Scientist: The target is GTP cyclohydrolase I FolE from Fannyhessea vaginae: MDEQQLQKIQDGVRLILEGLGEDTARSGLLDTPARVARALHEFMQPTRLTNQTIFEKSFNAQCNDIVVVKNIAFSSLCEHHLLPFYGVAHIAYLPSADGHVCGLSKLARIVDKYAHRLQIQEGLTQKIAEAIMDGTHAQGVYVCMDATHTCMSLRGVCKRESTTRTQSTLGVFTNMDKKQEVMRLLFG

The starting minibinder is: SPELDALVERAPTASLVETMDEAVRVLRRRGEEEPPPAAAIDGITALLLIRANSRRGTDRALDELDR

Predicted structure:
Amino acid sequence: MDEQQLQKIQDGVRLILEGLGEDTARSGLLDTPARVARALHEFMQPTRLTNQTIFEKSFNAQCNDIVVVKNIAFSSLCEHHLLPFYGVAHIAYLPSADGHVCGLSKLARIVDKYAHRLQIQEGLTQKIAEAIMDGTHAQGVYVCMDATHTCMSLRGVCKRESTTRTQSTLGVFTNMDKKQEVMRLLFG
Amino acid sequence: SPELDALVERAPTASLVETMDEAVRVLRRRGEEEPPPAAAIDGITALLLIRANSRRGTDRALDELDR
């Protein structure tokens, strides 16, 4: 994000504060536009790696069994209210028929790459599953995301313990027996 | 706020979910004491910075595993 883009965000925040009737010259708000612009810049900073580069280093483990990775932390920004949602992702995949697997850090990098955008939770879940399937040539992918939405928690609409679960199922895991196996491995 | 600043500072070495949960609890208490919208904007900023700082800590741990 260049300096002109950051200035545009600062000007927008100033306009929001003025529209809300705030005195933007008071000491408590003088730095607010700059703080918000910096926070958004840091949150929205794109990963520099393409999906191809992220998945480039694989190794042949001759693995014919489902690989699961649980509790990948994430935070994203809801496009409806520009407020964060955050939680954990759980991923299962069946490696390609030739037994190549990706390193476990690569799944965490894909989740992080897709999370730093404006979106809805279902779309994020689906994009991660598709990226893994395309990048690893997996026979099947299952992604589940459990998140707390701060728009519900901070506005007093619901209790903080409320979570939203979304899932995306691709390839061989659309078969009910295979999906039950995945569910057993992830959720017990 | 000093509580939110402390959470932002600890984010690179702390659990993201636990840090975000604590930040939400702090913001809920502040929302009862301060009028919006200033509290809301400051709160959003802190949540974004917690995630950004946590990302830096995680990136450091992951970078050398890829080589």

Colleague: The structures are computed rather than measured, so every binding effect is a prediction.

Scientist: Is binding diminished when the binder carries Pro36Tyr + Asp66Ser?

Colleague: No, it is predicted to stay about the same. Binder Asp66, on helix 3, hydrogen-bonds to target Ser105 and forms salt bridges with Lys106 and Arg109, while serine holds no steady contact. At loop position 36, either residue only grazes the target. Those salt bridges may be dispensable, though the paired replacement clouds that inference. The starting design remains the current lead.

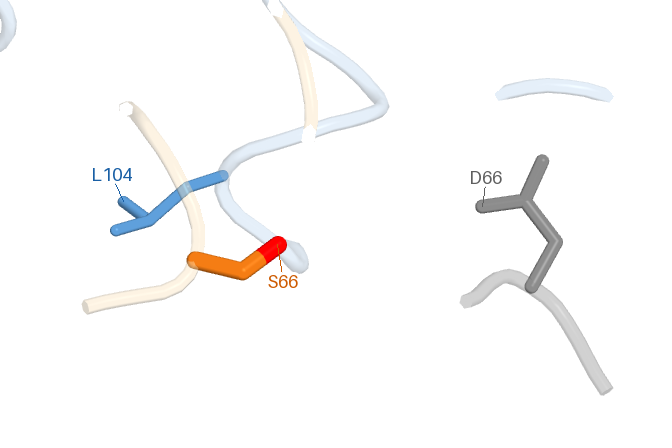
Asp66Ser near target Leu104, with the old binder laid onto the new pose, the old side chain gray, the new one orange and the target blue. These views use one predicted model apiece and draw its polar contacts as dashes; a bond that most other predictions lack is treated as absent in the text.

Scientist: Quick check on Leu62His: gain, loss, or wash?

Colleague: A predicted wash. Leu62, on binder helix 3, rests against target Ser105, Ala108 and Arg109, with a backbone hydrogen bond to that arginine. The histidine variant cannot be placed reliably, so whether it preserves those contacts is unclear.

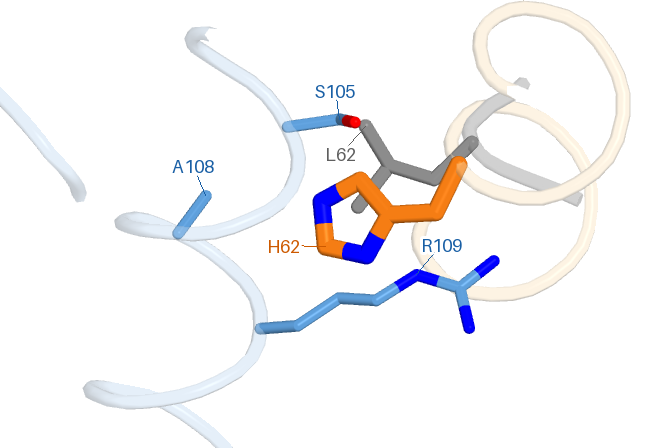
Leu62His beside target Ser105, Ala108 and Arg109.

Scientist: Suppose someone swaps in Arg51Lys. Would that be an upgrade?

Colleague: No, the prediction is more of a wash. On binder helix 3, lysine retains arginine's contacts with target Phe43, Ser75 and His116, and its positive charge preserves the salt bridge to Asp112. The hydrogen bond to target His116 disappears, apparently at little cost.

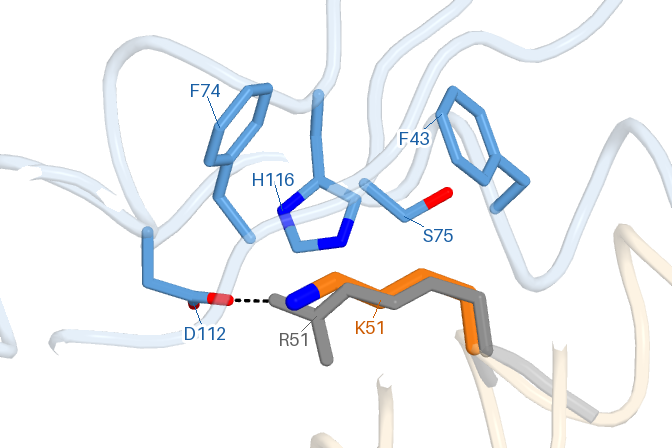
Arg51Lys among target Phe43, Ser75, Asp112 and His116.

Scientist: If the current lead acquires Leu27Gly, which direction would binding move?

Colleague: Downward, by the prediction. Leu27, on binder helix 2, lies against target Leu154. Glycine removes that hydrophobic side chain and tends to loosen helices. Either could explain the loss, but the variant's pose is uncertain.

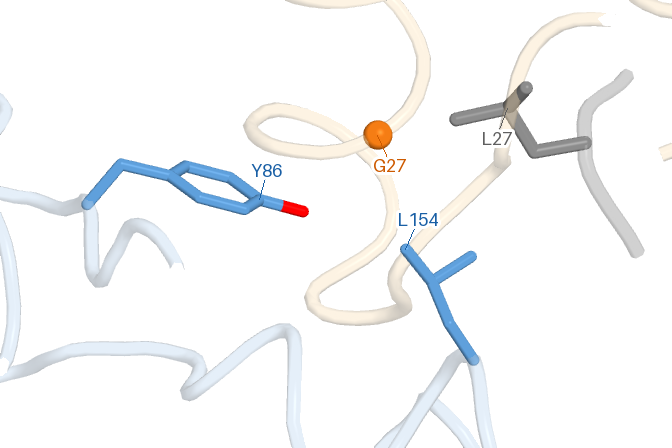
Leu27Gly near target Tyr86 and Leu154, with the variant laid onto the earlier design's pose.

Scientist: Is binding diminished in the Val17Asp variant?

Colleague: Yes, predicted binding is diminished. Val17, on binder helix 2, sits against target Gly87, in a strand. Pressing a charge against that surface could cost aspartate its surrounding water, though there is no dependable pose to support the idea.

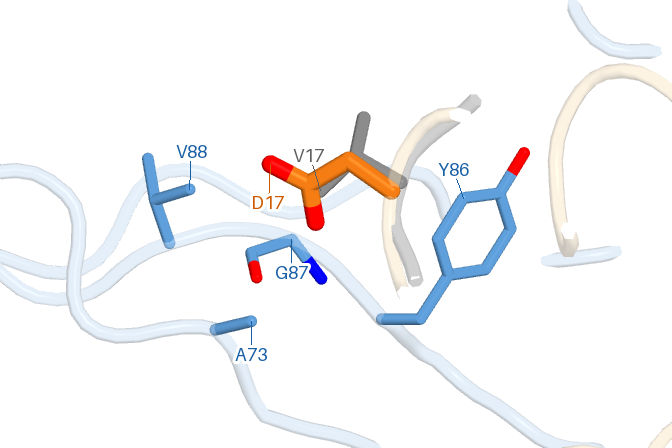
Val17Asp near target Ala73, Tyr86, Gly87 and Val88.

Scientist: And Arg51Met: gain, loss, or wash?

Colleague: A large predicted gain. Binder position 51 gives up its salt bridge to target Asp112 and its contacts with His116. Methionine still meets target Phe43 and Ser75, and adds Ser76, Leu77 and Pro84. Since lysine makes little difference, the likely lesson is that this largely hydrophobic patch prefers a flexible, nonpolar chain to a charged one.

Nearby, binder Arg55 loses its own salt bridge to target Asp112 but gains a hydrogen bond to the backbone of target Phe43, and binder Leu48 loses touch with target Ala39. This variant becomes the current lead.

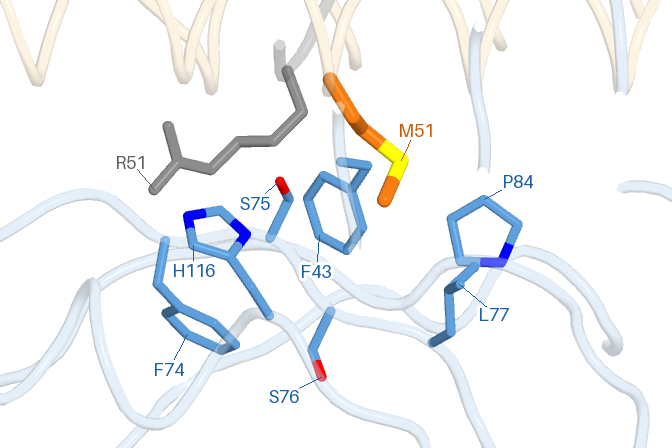
Arg51Met among target Phe43, Ser75, Ser76, Leu77, Pro84 and His116.

Scientist: Would swapping in Asp59Leu be an upgrade?

Colleague: Yes, a predicted upgrade. Asp59, on binder helix 3, puts a negative charge close to target Asp112. Leucine nestles against that residue instead, and binder Arg55 regains its salt bridge to it. Relief of charge repulsion is a plausible cause, although other contacts shift too, including a new hydrogen bond from binder Arg28 to the backbone of target Lys159. The current lead now carries Arg51Met + Asp59Leu.

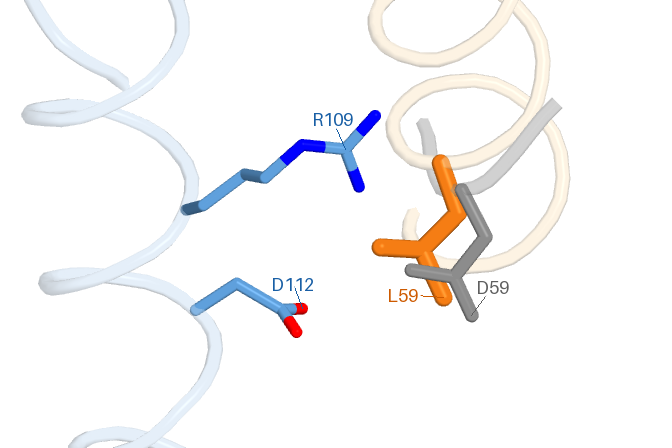
Asp59Leu beside target Arg109 and Asp112.

Scientist: If it acquires Asp21Pro, which way would binding move?

Colleague: Downward, in the model. Asp21, on binder helix 2, hydrogen-bonds to target Tyr86. Proline still touches the tyrosine but loses the bond, and binder Leu47 loses contact with target Thr150. Both the missing bond and proline's tendency to distort helices may contribute.

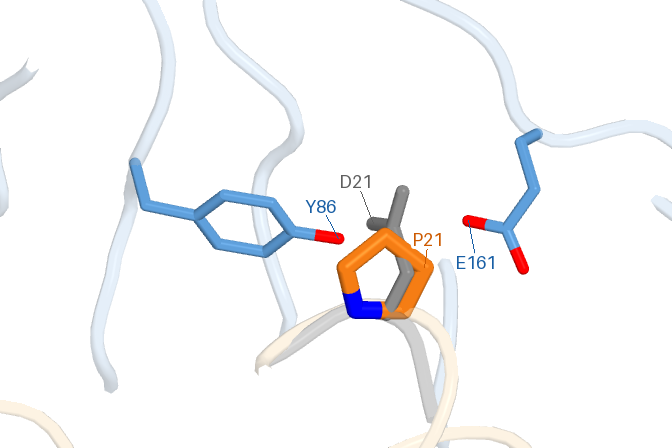
Asp21Pro near target Tyr86 and Glu161.

Scientist: Does Val24Leu diminish binding?

Colleague: No, predicted binding holds level. Val24, on binder helix 2, only brushes the target, whereas the longer leucine settles against target Tyr86, Thr150, Ser153 and Leu154. Binder Arg28 meanwhile loses its bond to the backbone of target Lys159. The closer fit brings no evident net benefit, so valine stays.

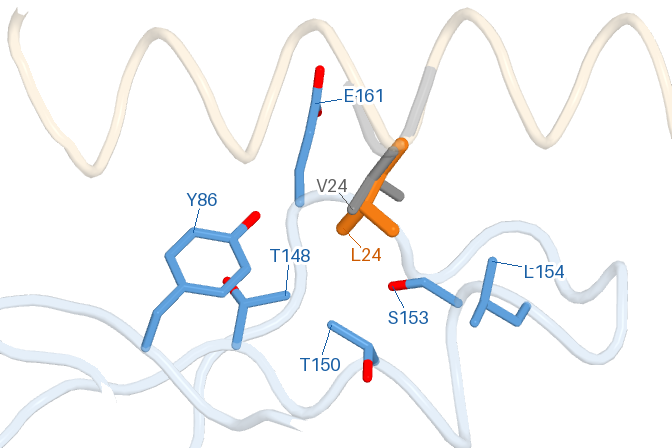
Val24Leu among target Tyr86, Thr150, Ser153 and Leu154.

Scientist: Quick check on Leu27Tyr + Leu47Ile: gain, loss, or wash?

Colleague: A computed wash. Binder Tyr27 keeps leucine's contact with target Leu154. On binder helix 3, Ile47 stays against target Pro84 but trades Thr150 for Leu154, while binder Ile44 loses touch with target Leu83. Set beside the glycine result, this suggests that position 27 needs some bulk but tolerates different shapes. Neither replacement is kept.

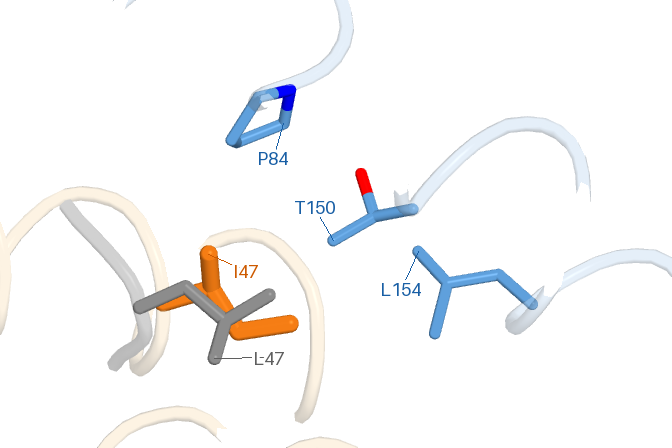
Leu47Ile beside target Pro84, Thr150 and Leu154.

Scientist: Suppose Arg28Gln goes in. Is that an upgrade?

Colleague: No, it is expected to change little. Arg28, on binder helix 2, hydrogen-bonds to the target backbone at Ser153, Cys158 and Lys159, and leans on Ser153 and Leu154. The shorter, neutral glutamine keeps only the Ser153 bond, so arginine's extra reach and charge seem to add little.

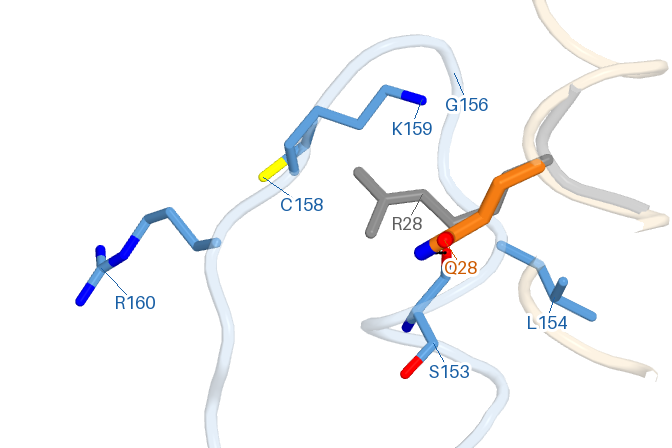
Arg28Gln near target Ser153, Leu154, Cys158 and Lys159.

Scientist: If the current lead acquires Pro36Thr + Leu65Met, where would binding go?

Colleague: Upward, according to the prediction. Leu65, near the end of binder helix 3, has no lasting target contact, but methionine reaches target Ser105. Binder loop position 36 makes no steady contact before or after, and Arg28 loses its bond to target Lys159. The new methionine contact could help, as could a change in loop flexibility, but this round cannot separate them. Both replacements join the current lead.

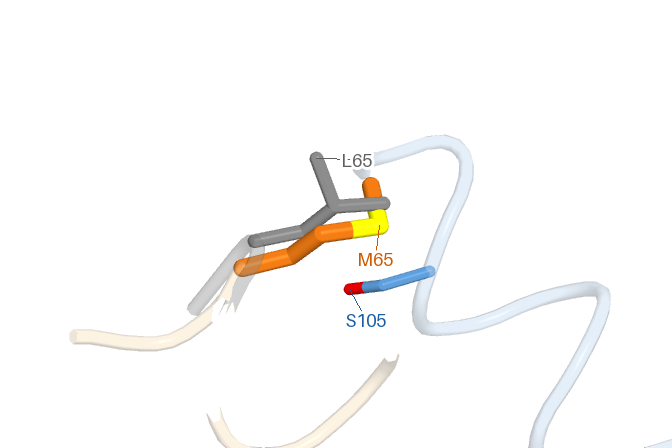
Leu65Met beside target Ser105.

Scientist: Is binding diminished in the Asp21Asn variant?

Colleague: No, it is modelled as about the same. Asparagine is similar in size to the binder's aspartate and preserves the hydrogen bond to target Tyr86. The negative charge therefore looks unnecessary, but with no gain, aspartate stays.

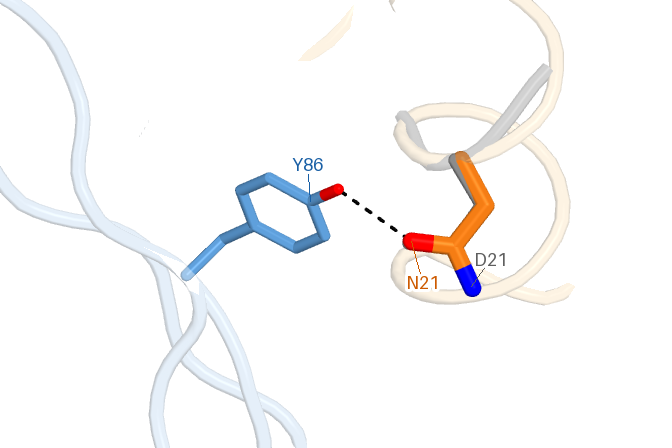
Asp21Asn beside target Tyr86.

Scientist: Leu49Tyr: gain, loss, or wash?

Colleague: A wash in the prediction. Leu49, on binder helix 3, touches target Ala39. Tyrosine keeps that contact, lies along target Arg35 and hydrogen-bonds to its backbone. The contacts don't explain why this brings no benefit, and leucine remains.

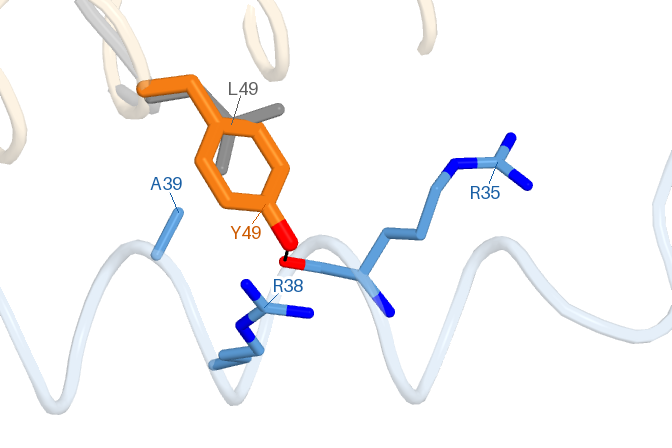
Leu49Tyr near target Arg35, Arg38 and Ala39.

Scientist: Suppose someone swaps in Ala38Leu + Arg55Ile. Would that be an upgrade?

Colleague: No, a large predicted downgrade. Both sit on binder helix 3. Arg55 hydrogen-bonds to the target backbone at Glu42, Phe43 and Gln45, bonds to His116 and forms a salt bridge with Asp112. Isoleucine has no polar group for that work and merely touches target Phe43 and His116.

At binder position 38, leucine keeps alanine's contact with target Leu29 but loses Glu22, including a backbone hydrogen bond. Dismantling the arginine network is a plausible cause, but either replacement could be costly.

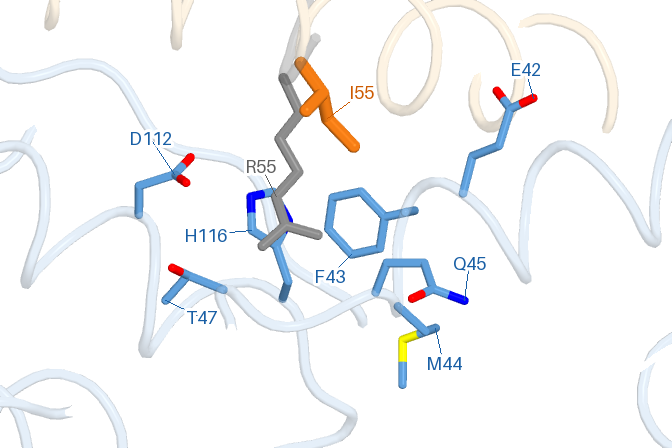
Arg55Ile among target Glu42, Phe43, Gln45, Asp112 and His116.

Scientist: With Thr45Tyr in the current lead, which direction would binding move?

Colleague: Probably nowhere, as the prediction stays flat. Thr45, on binder helix 3, meets target Arg35 and Val36, and tyrosine extends that to Ala39. There appears to be room for a ring along this target helix but little reward, so threonine stays.

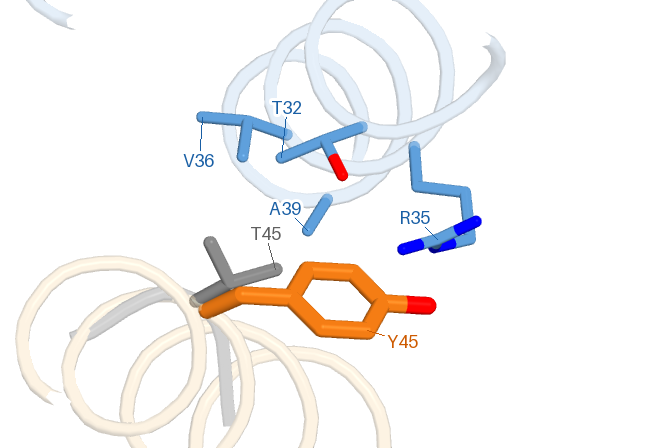
Thr45Tyr beside target Thr32, Arg35, Val36 and Ala39.

Scientist: Is binding diminished with Asp21Glu + Arg55Tyr?

Colleague: Yes, it is predicted to weaken. Binder Glu21 touches target Tyr86 without aspartate's hydrogen bond and brings its negative charge near target Glu161. Binder Tyr55 rests against target Asp112 and His116 but loses arginine's salt bridge and hydrogen bonds. Either change could account for the loss, and neither is kept.

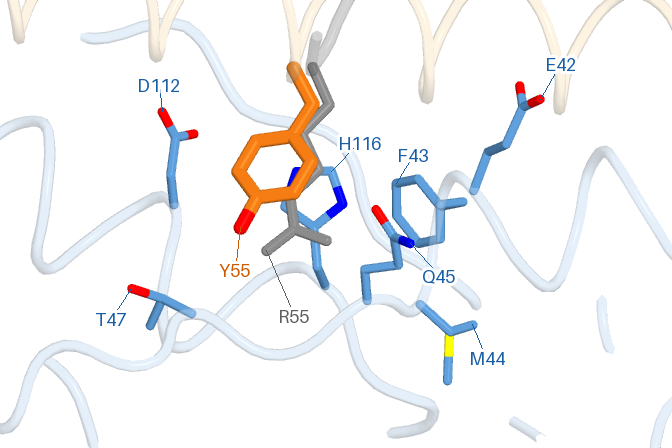
Arg55Tyr among target Glu42, Phe43, Gln45, Asp112 and His116.

Scientist: Which design comes out best overall?

Colleague: The one carrying Pro36Thr + Arg51Met + Asp59Leu + Leu65Met. It is predicted to bind far better than the start, and its interface is modelled with confidence. Its sequence is: SPELDALVERAPTASLVETMDEAVRVLRRRGEEEPTPAAAIDGITALLLIMANSRRGTLRALDEMDR

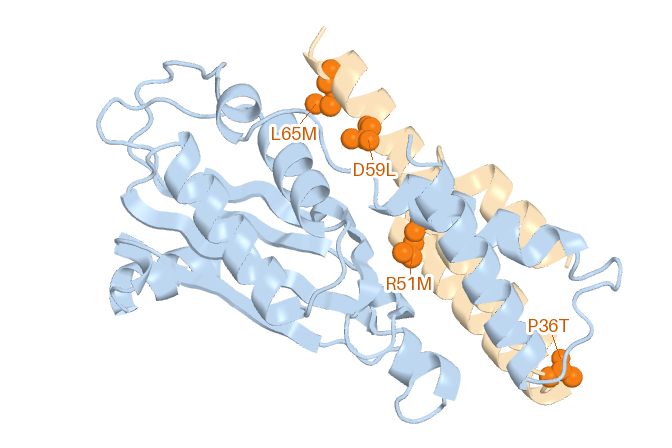
The whole final complex, with the target pale blue, the binder pale orange and side chains that differ from the start as orange spheres.

Scientist: What does this target want from a binder?

Colleague: The predictions favor nonpolar contacts along binder helices 2 and 3, supported by well-placed polar groups. The clearest preferences are methionine at binder position 51, against target Phe43, Leu77 and Pro84, and an uncharged residue such as leucine at 59, beside target Asp112. Binder Thr36 and Met65 are favored as a pair. Keeping binder Arg55, with its polar network, and the small Ala38 also looks favorable, though neither is varied alone.

On binder helix 2, the predictions favor a nonpolar residue at 17, a short hydrogen-bonding side chain at 21 for target Tyr86, and hydrophobic bulk at 27 for target Leu154. Larger side chains at binder positions 24, 45 and 49 add contact without a predicted gain. The binder choices they disfavor are positive charge at 51, aspartate at 17 or 59, proline at 21 and glycine at 27.